A glutamate set on a strand, directly beside a patch of isoleucine and valine, was the most distinctive residue of the site on the target, the thiamine biosynthesis protein ThiS from Verrucomicrobiota. A 94-residue minibinder was varied against this surface, each design being compared with the best so far, called the parent sequence. All structures were generated by modelling, and all effects on binding were predicted from them rather than measured.

Target sequence: MIKITANGETFSIAEALPLPDFLAERGQAPERVIVERNGEALTQSETKAATLAQGDVLEIVRIVAGG

Starting binder sequence: SKESEAKVVKEKIKELMKKIYELLKKNPKLAQIAKIRKAIIKKVDSIEDVEDFQNLFNNLIKAVDQKGELTEEIKELAEKVNEQFDILAEIESR

Two binder helices formed the starting interface. On helix 2, Lys35 made salt bridges with that glutamate, target Glu36, and with Glu59, while Lys43 paired with target Glu40 and Glu46. Gln32 hydrogen-bonded to target Asn7 and Glu59, and Ile36 rested on target Ile34 and Val61. On helix 3, Leu56, Asn59 and Leu60 gathered around target Ile34, flanked by the polar contacts of Asp52 and Gln66. All mutations below were in the binder.

## Design 1: Ile40Trp/Leu60Trp

Following Ile40Trp/Leu60Trp, the complex was predicted to be less stable. In the parent sequence, Ile40 on helix 2 had grazed target Ala41, and Leu60 on helix 3 had lain against target Ile34. The variant could not be placed reliably. Two bulky indoles may have crowded the interface, although neither was tested alone.

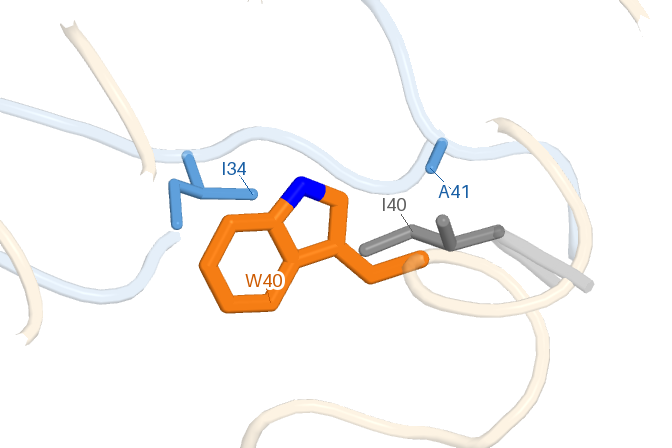
Ile40Trp near target Ile34 and Ala41, with the old side chain in gray, the new one in orange and target residues in blue. These views use one predicted model apiece and draw its polar contacts as dashes; the description keeps to bonds found in a majority of the models.

## Design 2: Lys43His

The modelled interface for Lys43His was far worse than that of the parent sequence. Besides its two salt bridges, Lys43 had contacted target Ala41 and hydrogen-bonded to its backbone. With histidine, no dependable binding arrangement emerged. Being shorter and mostly uncharged, histidine probably could not engage the two glutamates in the same way.

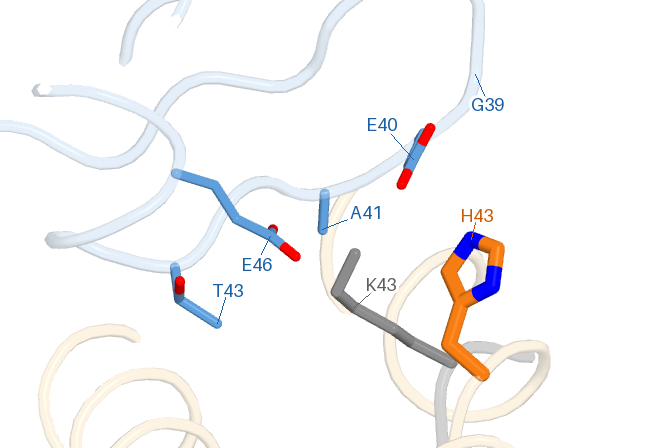
Lys43His beside target Glu40, Ala41 and Glu46.

## Design 3: Ile36Tyr

With Ile36Tyr, affinity was expected to decrease. The tyrosine on helix 2 retained target Val61, exchanged Ile34 for Glu36 and Glu59, and hydrogen-bonded to the backbone of Glu59 and Ile60. Binder Gln32, however, lost both hydrogen bonds, and Lys35 stopped packing against target Glu59. The larger ring may have cost its neighbours more than it contributed.

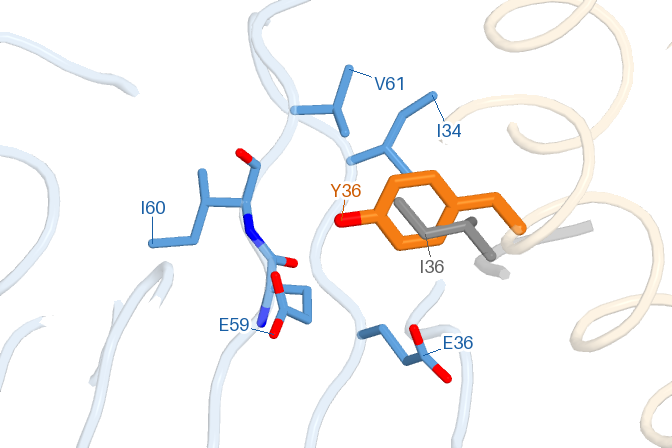
Ile36Tyr among target Ile34, Glu36, Glu59, Ile60 and Val61.

## Design 4: Val81Leu

Once Val81Leu was introduced, the computed interaction remained about as strong, and the mutation was not kept. Neither residue at this helix 4 position made a lasting target contact. Elsewhere, binder Ala63 met target Ile63, but Glu48 approached the like-charged target Glu46, Gln32 lost its hydrogen bonds, and Lys35 lost its bridge to target Glu36.

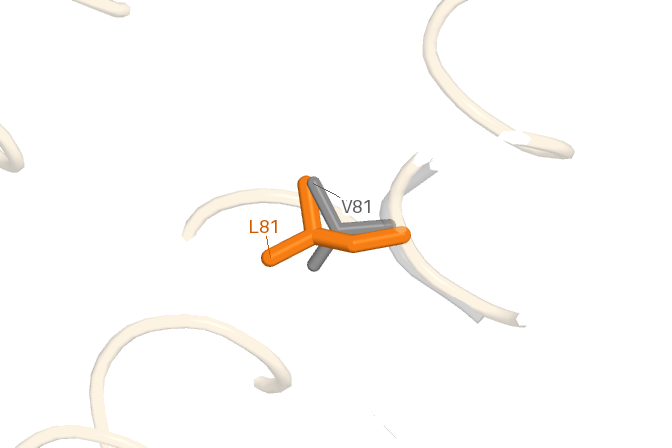
Val81Leu, with no target residue close enough to be drawn.

## Design 5: Lys35Ala/Phe53Thr

Predicted target engagement with Lys35Ala/Phe53Thr was comparable to that of the parent sequence, which was retained. Alanine gave up the salt bridges to target Glu36 and Glu59, and threonine on helix 3 lost a marginal contact with target Thr43. Binder Ile36 gained a contact with target Glu59. The Lys35 bridges therefore seemed dispensable, unless the accompanying changes compensated for them.

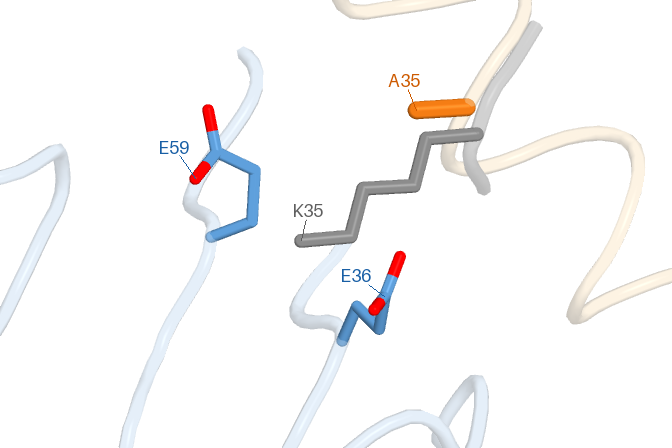
Lys35Ala opposite target Glu36 and Glu59.

## Design 6: Ile36His

Following Ile36His, the modelled complex was about equally stable, and the parent sequence stood. Like tyrosine, histidine left target Ile34 and lay against Glu36, Glu59 and Val61. Its new hydrogen bond to target Glu36 may have helped offset the loss of the binder's Gln32 hydrogen bonds and of the bridge from Lys35 to that glutamate.

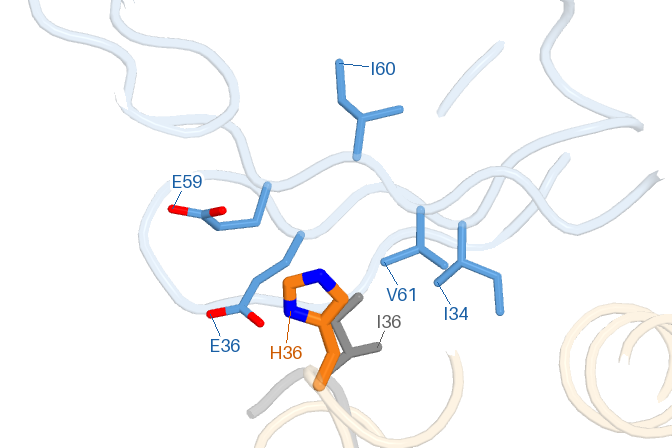
Ile36His among target Ile34, Glu36, Glu59 and Val61.

## Design 7: Lys35His/Lys43Ser

The interface for Lys35His/Lys43Ser was predicted to be far worse than that of the parent sequence. Both helix 2 lysines that had paired with target glutamates were gone, and the binder's position became uncertain. Designs 2 and 5 suggested that losing Lys43 mattered more, though this pair did not separate the effects.

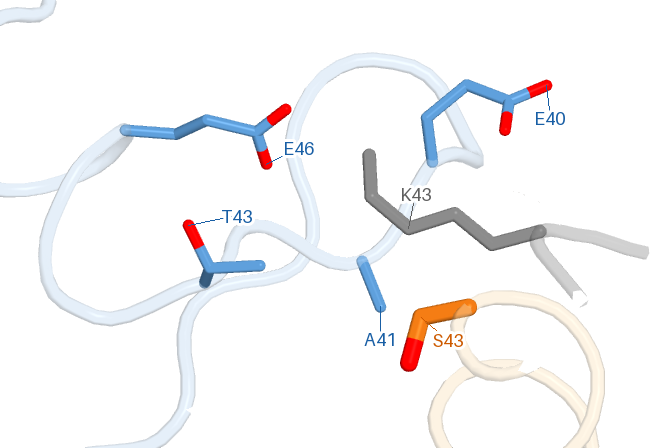
Lys43Ser near target Glu40, Ala41, Thr43 and Glu46.

## Design 8: Ile47Val/Asp49Asn

With Ile47Val/Asp49Asn, affinity was expected to increase, and both mutations entered the parent sequence. Neither loop position held a steady target contact before or after. Binder Gln66 gained a hydrogen bond to the backbone of target Ala65, while Gln32 and Lys35 lost polar contacts. These shifts did not explain the gain, although removing a negative charge might have suited the acidic site.

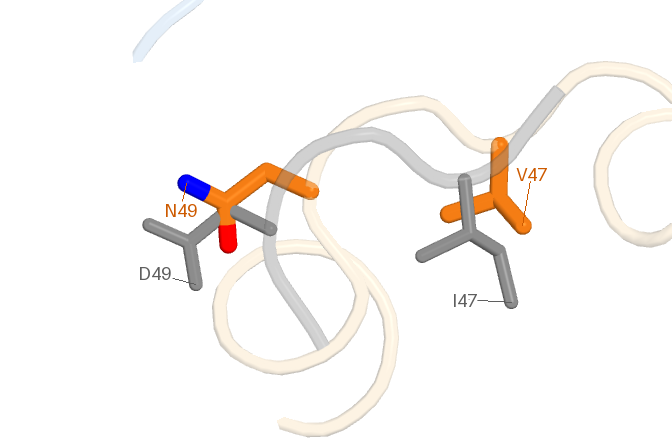
Ile47Val/Asp49Asn, with no target residue near enough to be shown.

## Design 9: Phe53Ile/Gln66Arg

Once Phe53Ile/Gln66Arg was introduced on helix 3, the predicted interaction strengthened, and the pair was carried forward. Ile53 lacked the phenylalanine's faint contact with target Thr43. Whereas Gln66 had engaged target Val64 and the Ala65 backbone, arginine stretched along Arg62, Ile63 and Val64. Binder Gln32 also regained its bond to target Asn7. Broader packing may have outweighed repulsion from target Arg62, but neither mutation could be credited alone.

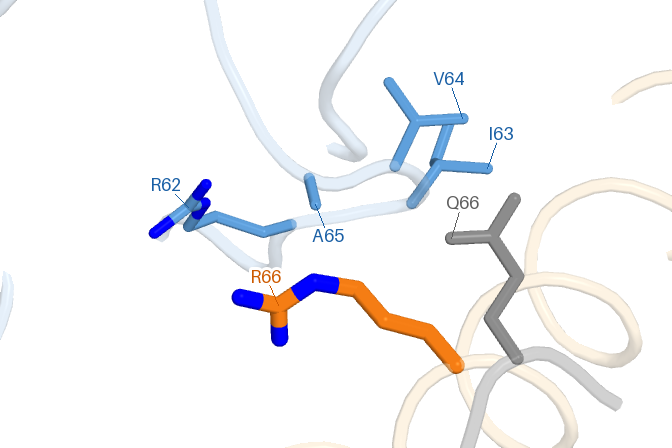
Gln66Arg alongside target Arg62, Ile63, Val64 and Ala65.

## Design 10: Lys43Ala/Leu60Ile

Lys43Ala/Leu60Ile greatly reduced computed target engagement relative to the parent sequence. No reliable complex was obtained. Leu60 had by then only brushed target Ile34, whereas Lys43 had still held target Glu40, Glu46 and Ala41, making truncation of the lysine the likelier cause.

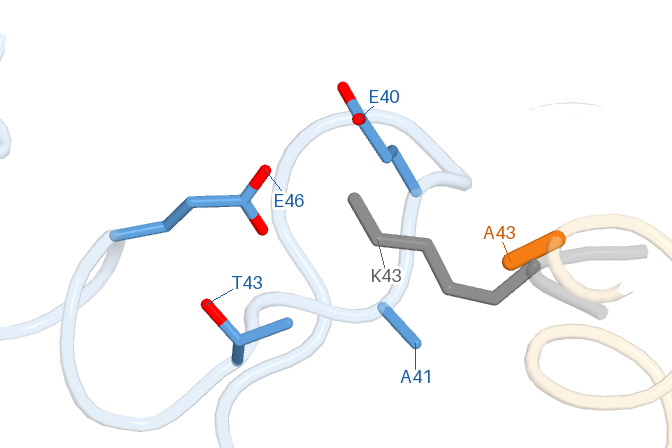
Lys43Ala laid onto the earlier design's pose, near target Glu40, Ala41 and Glu46.

## Design 11: Gln32His

Following Gln32His, the complex was predicted to be more stable, and this design became the parent sequence. On helix 2, histidine kept the hydrogen bond to target Glu59 and the packing against Val61, but dropped the bonds to Asn7 and the Ile60 backbone. The contacts alone did not account for the gain; perhaps the more rigid ring fitted this position well.

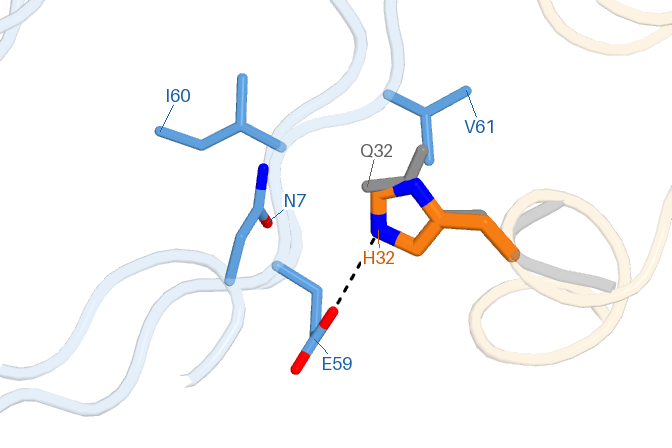
Gln32His facing target Asn7, Glu59, Ile60 and Val61.

## Design 12: His32Gln/Asn55Gln

The computed interface for His32Gln/Asn55Gln was far worse than that of the parent sequence. Gln32 recovered its bond to target Asn7, and Gln55 on helix 3 just reached target Gln44, where asparagine had made no steady contact. Binder Leu56 lost its packing against target Ile34, as did Lys62 against target Ile63. Those losses may have added to the cost of reversing the previous mutation.

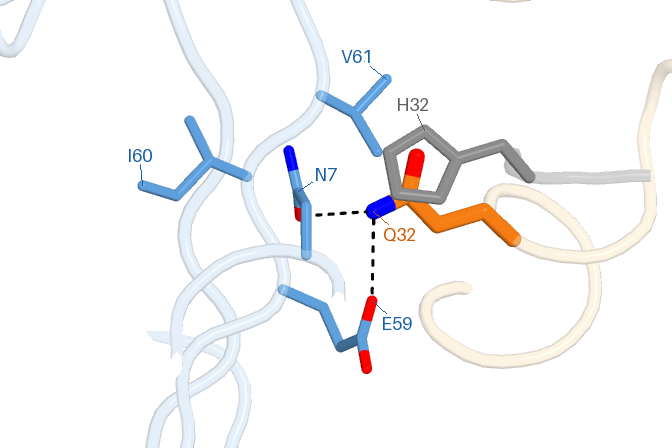
His32Gln near target Asn7, Glu59, Ile60 and Val61.

## Design 13: His32Gln/Asp65Glu

With His32Gln/Asp65Glu, affinity was expected to fall sharply. Gln32 added hydrogen bonds to target Asn7 and the Ile60 backbone, while position 65 on helix 3 had no persistent partner with either acid. The contacts left the decline unexplained, although the reversion shared with design 12 suggested that histidine was preferable in this background.

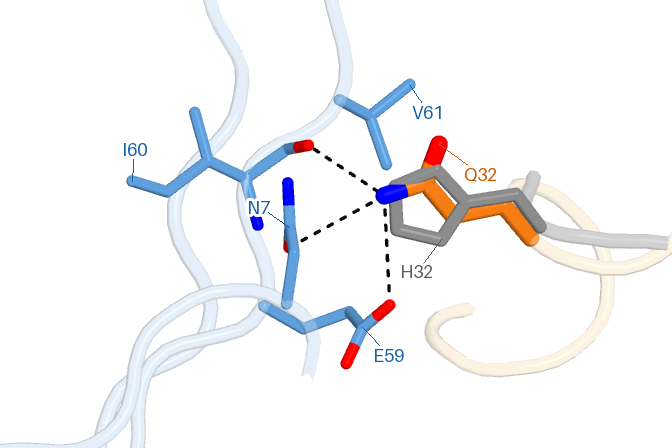
His32Gln beside target Asn7, Glu59, Ile60 and Val61.

## Design 14: His32Gln/Arg37Ala/Asn55Gln/Arg66Gln

Once His32Gln/Arg37Ala/Asn55Gln/Arg66Gln was introduced, the modelled interaction strengthened, and all four mutations were kept. Gln32 and Gln55 behaved as in design 12, and position 37 on helix 2 had no steady target contact in either form. Gln66 only skimmed the target, but no longer placed a positive charge beside its Arg62. Binder Lys35 regained its bridge to target Glu36, and Leu56 exchanged target Ile34 for Ala41.

Only Arg37Ala/Arg66Gln distinguished this sequence from design 12, so that pair accounted for the difference between them. Relief of charge repulsion was a plausible reason, but the two replacements were not separated.

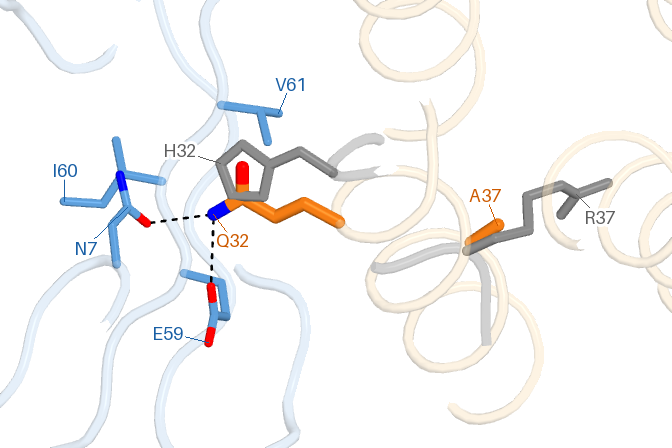
His32Gln/Arg37Ala with target Asn7, Glu59, Ile60 and Val61.

## Design 15: Lys43Trp/Asn59Val

Predicted target engagement with Lys43Trp/Asn59Val was far below that of the parent sequence. The binder found no well-defined placement. Tryptophan had no charge to offer target Glu40 and Glu46, and the β-branched valine may have sat poorly in helix 3, where Asn59 had rested on target Ile34 and Ile63.

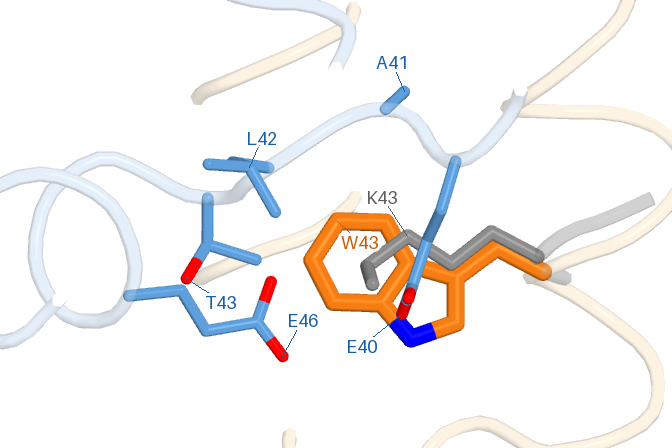
Lys43Trp laid onto the earlier design's pose, near target Glu40, Ala41 and Glu46.

## Design 16: Gln32Ser/Lys43Glu/Ala63Leu/Gln66Met

Following Gln32Ser/Lys43Glu/Ala63Leu/Gln66Met, the computed complex was far less stable. The binder adopted a different pose, with Leu63 and Met66, at previously peripheral helix 3 positions, lying against target Val61. Ser32 lacked the bonds to target Asn7 and Glu59, and Glu43 merely grazed target Gln44. Repulsion from target Glu40 and Glu46 may have driven the shift, though four simultaneous mutations prevented firm attribution.

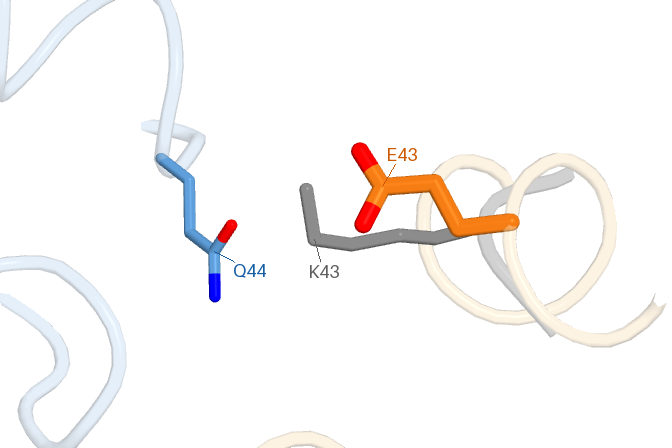
Lys43Glu near target Gln44, with the old binder laid onto the new pose.

## Design 17: Lys43Arg

The predicted interface for Lys43Arg was about equal to that of the parent sequence, so lysine stayed. Arginine preserved the salt bridges to target Glu40 and Glu46 and the bond to the Ala41 backbone, with some rearrangement of packing elsewhere. Its tolerance implied that this position needed reach and positive charge, which either residue could supply.

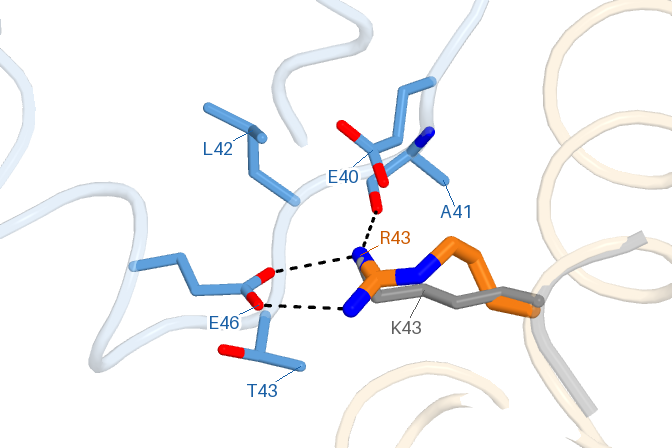
Lys43Arg beside target Glu40, Ala41 and Glu46.

## The resulting binder

Design 14 was the best overall, and its confidently modelled interface was predicted to be far better than the starting one. Its net mutations were Arg37Ala/Ile47Val/Asp49Asn/Phe53Ile/Asn55Gln, positions 32 and 66 having returned to glutamine.

Final binder sequence: SKESEAKVVKEKIKELMKKIYELLKKNPKLAQIAKIAKAIIKKVDSVENVEDIQQLFNNLIKAVDQKGELTEEIKELAEKVNEQFDILAEIESR

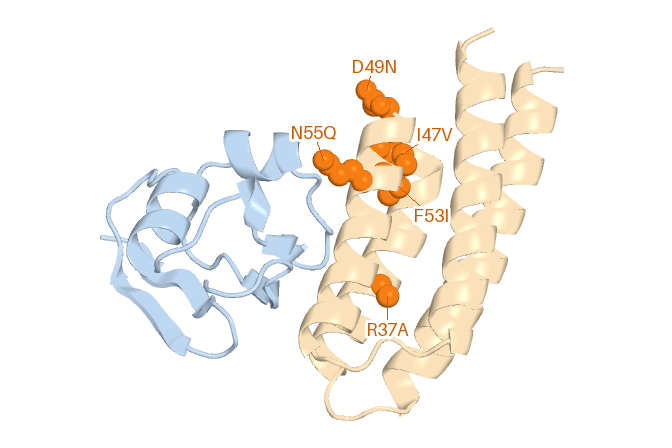
The final complex, with the target in pale blue, the binder in pale orange and side chains differing from the start as orange spheres.

Above all, the predictions favored a long, positively charged side chain at binder position 43, reaching target Glu40, Glu46 and the Ala41 backbone. Position 36, over target Val61, accepted isoleucine or histidine. Position 32 suited a hydrogen-bond donor to target Glu59, with histidine preferred in one background and glutamine present in the best. Lys35 paired with target Glu36 and Glu59 but appeared replaceable. Binder Ala39, Asp52, Leu56 and Asn59 completed the packing, although none was tested alone.

All the net mutations lay at positions with little or no target contact, so the predictions favored preserving the central interface while adjusting its surroundings. They weighed against tyrosine at binder position 36, paired tryptophans at 40 and 60 and, most strongly, every design that removed the positive charge at 43.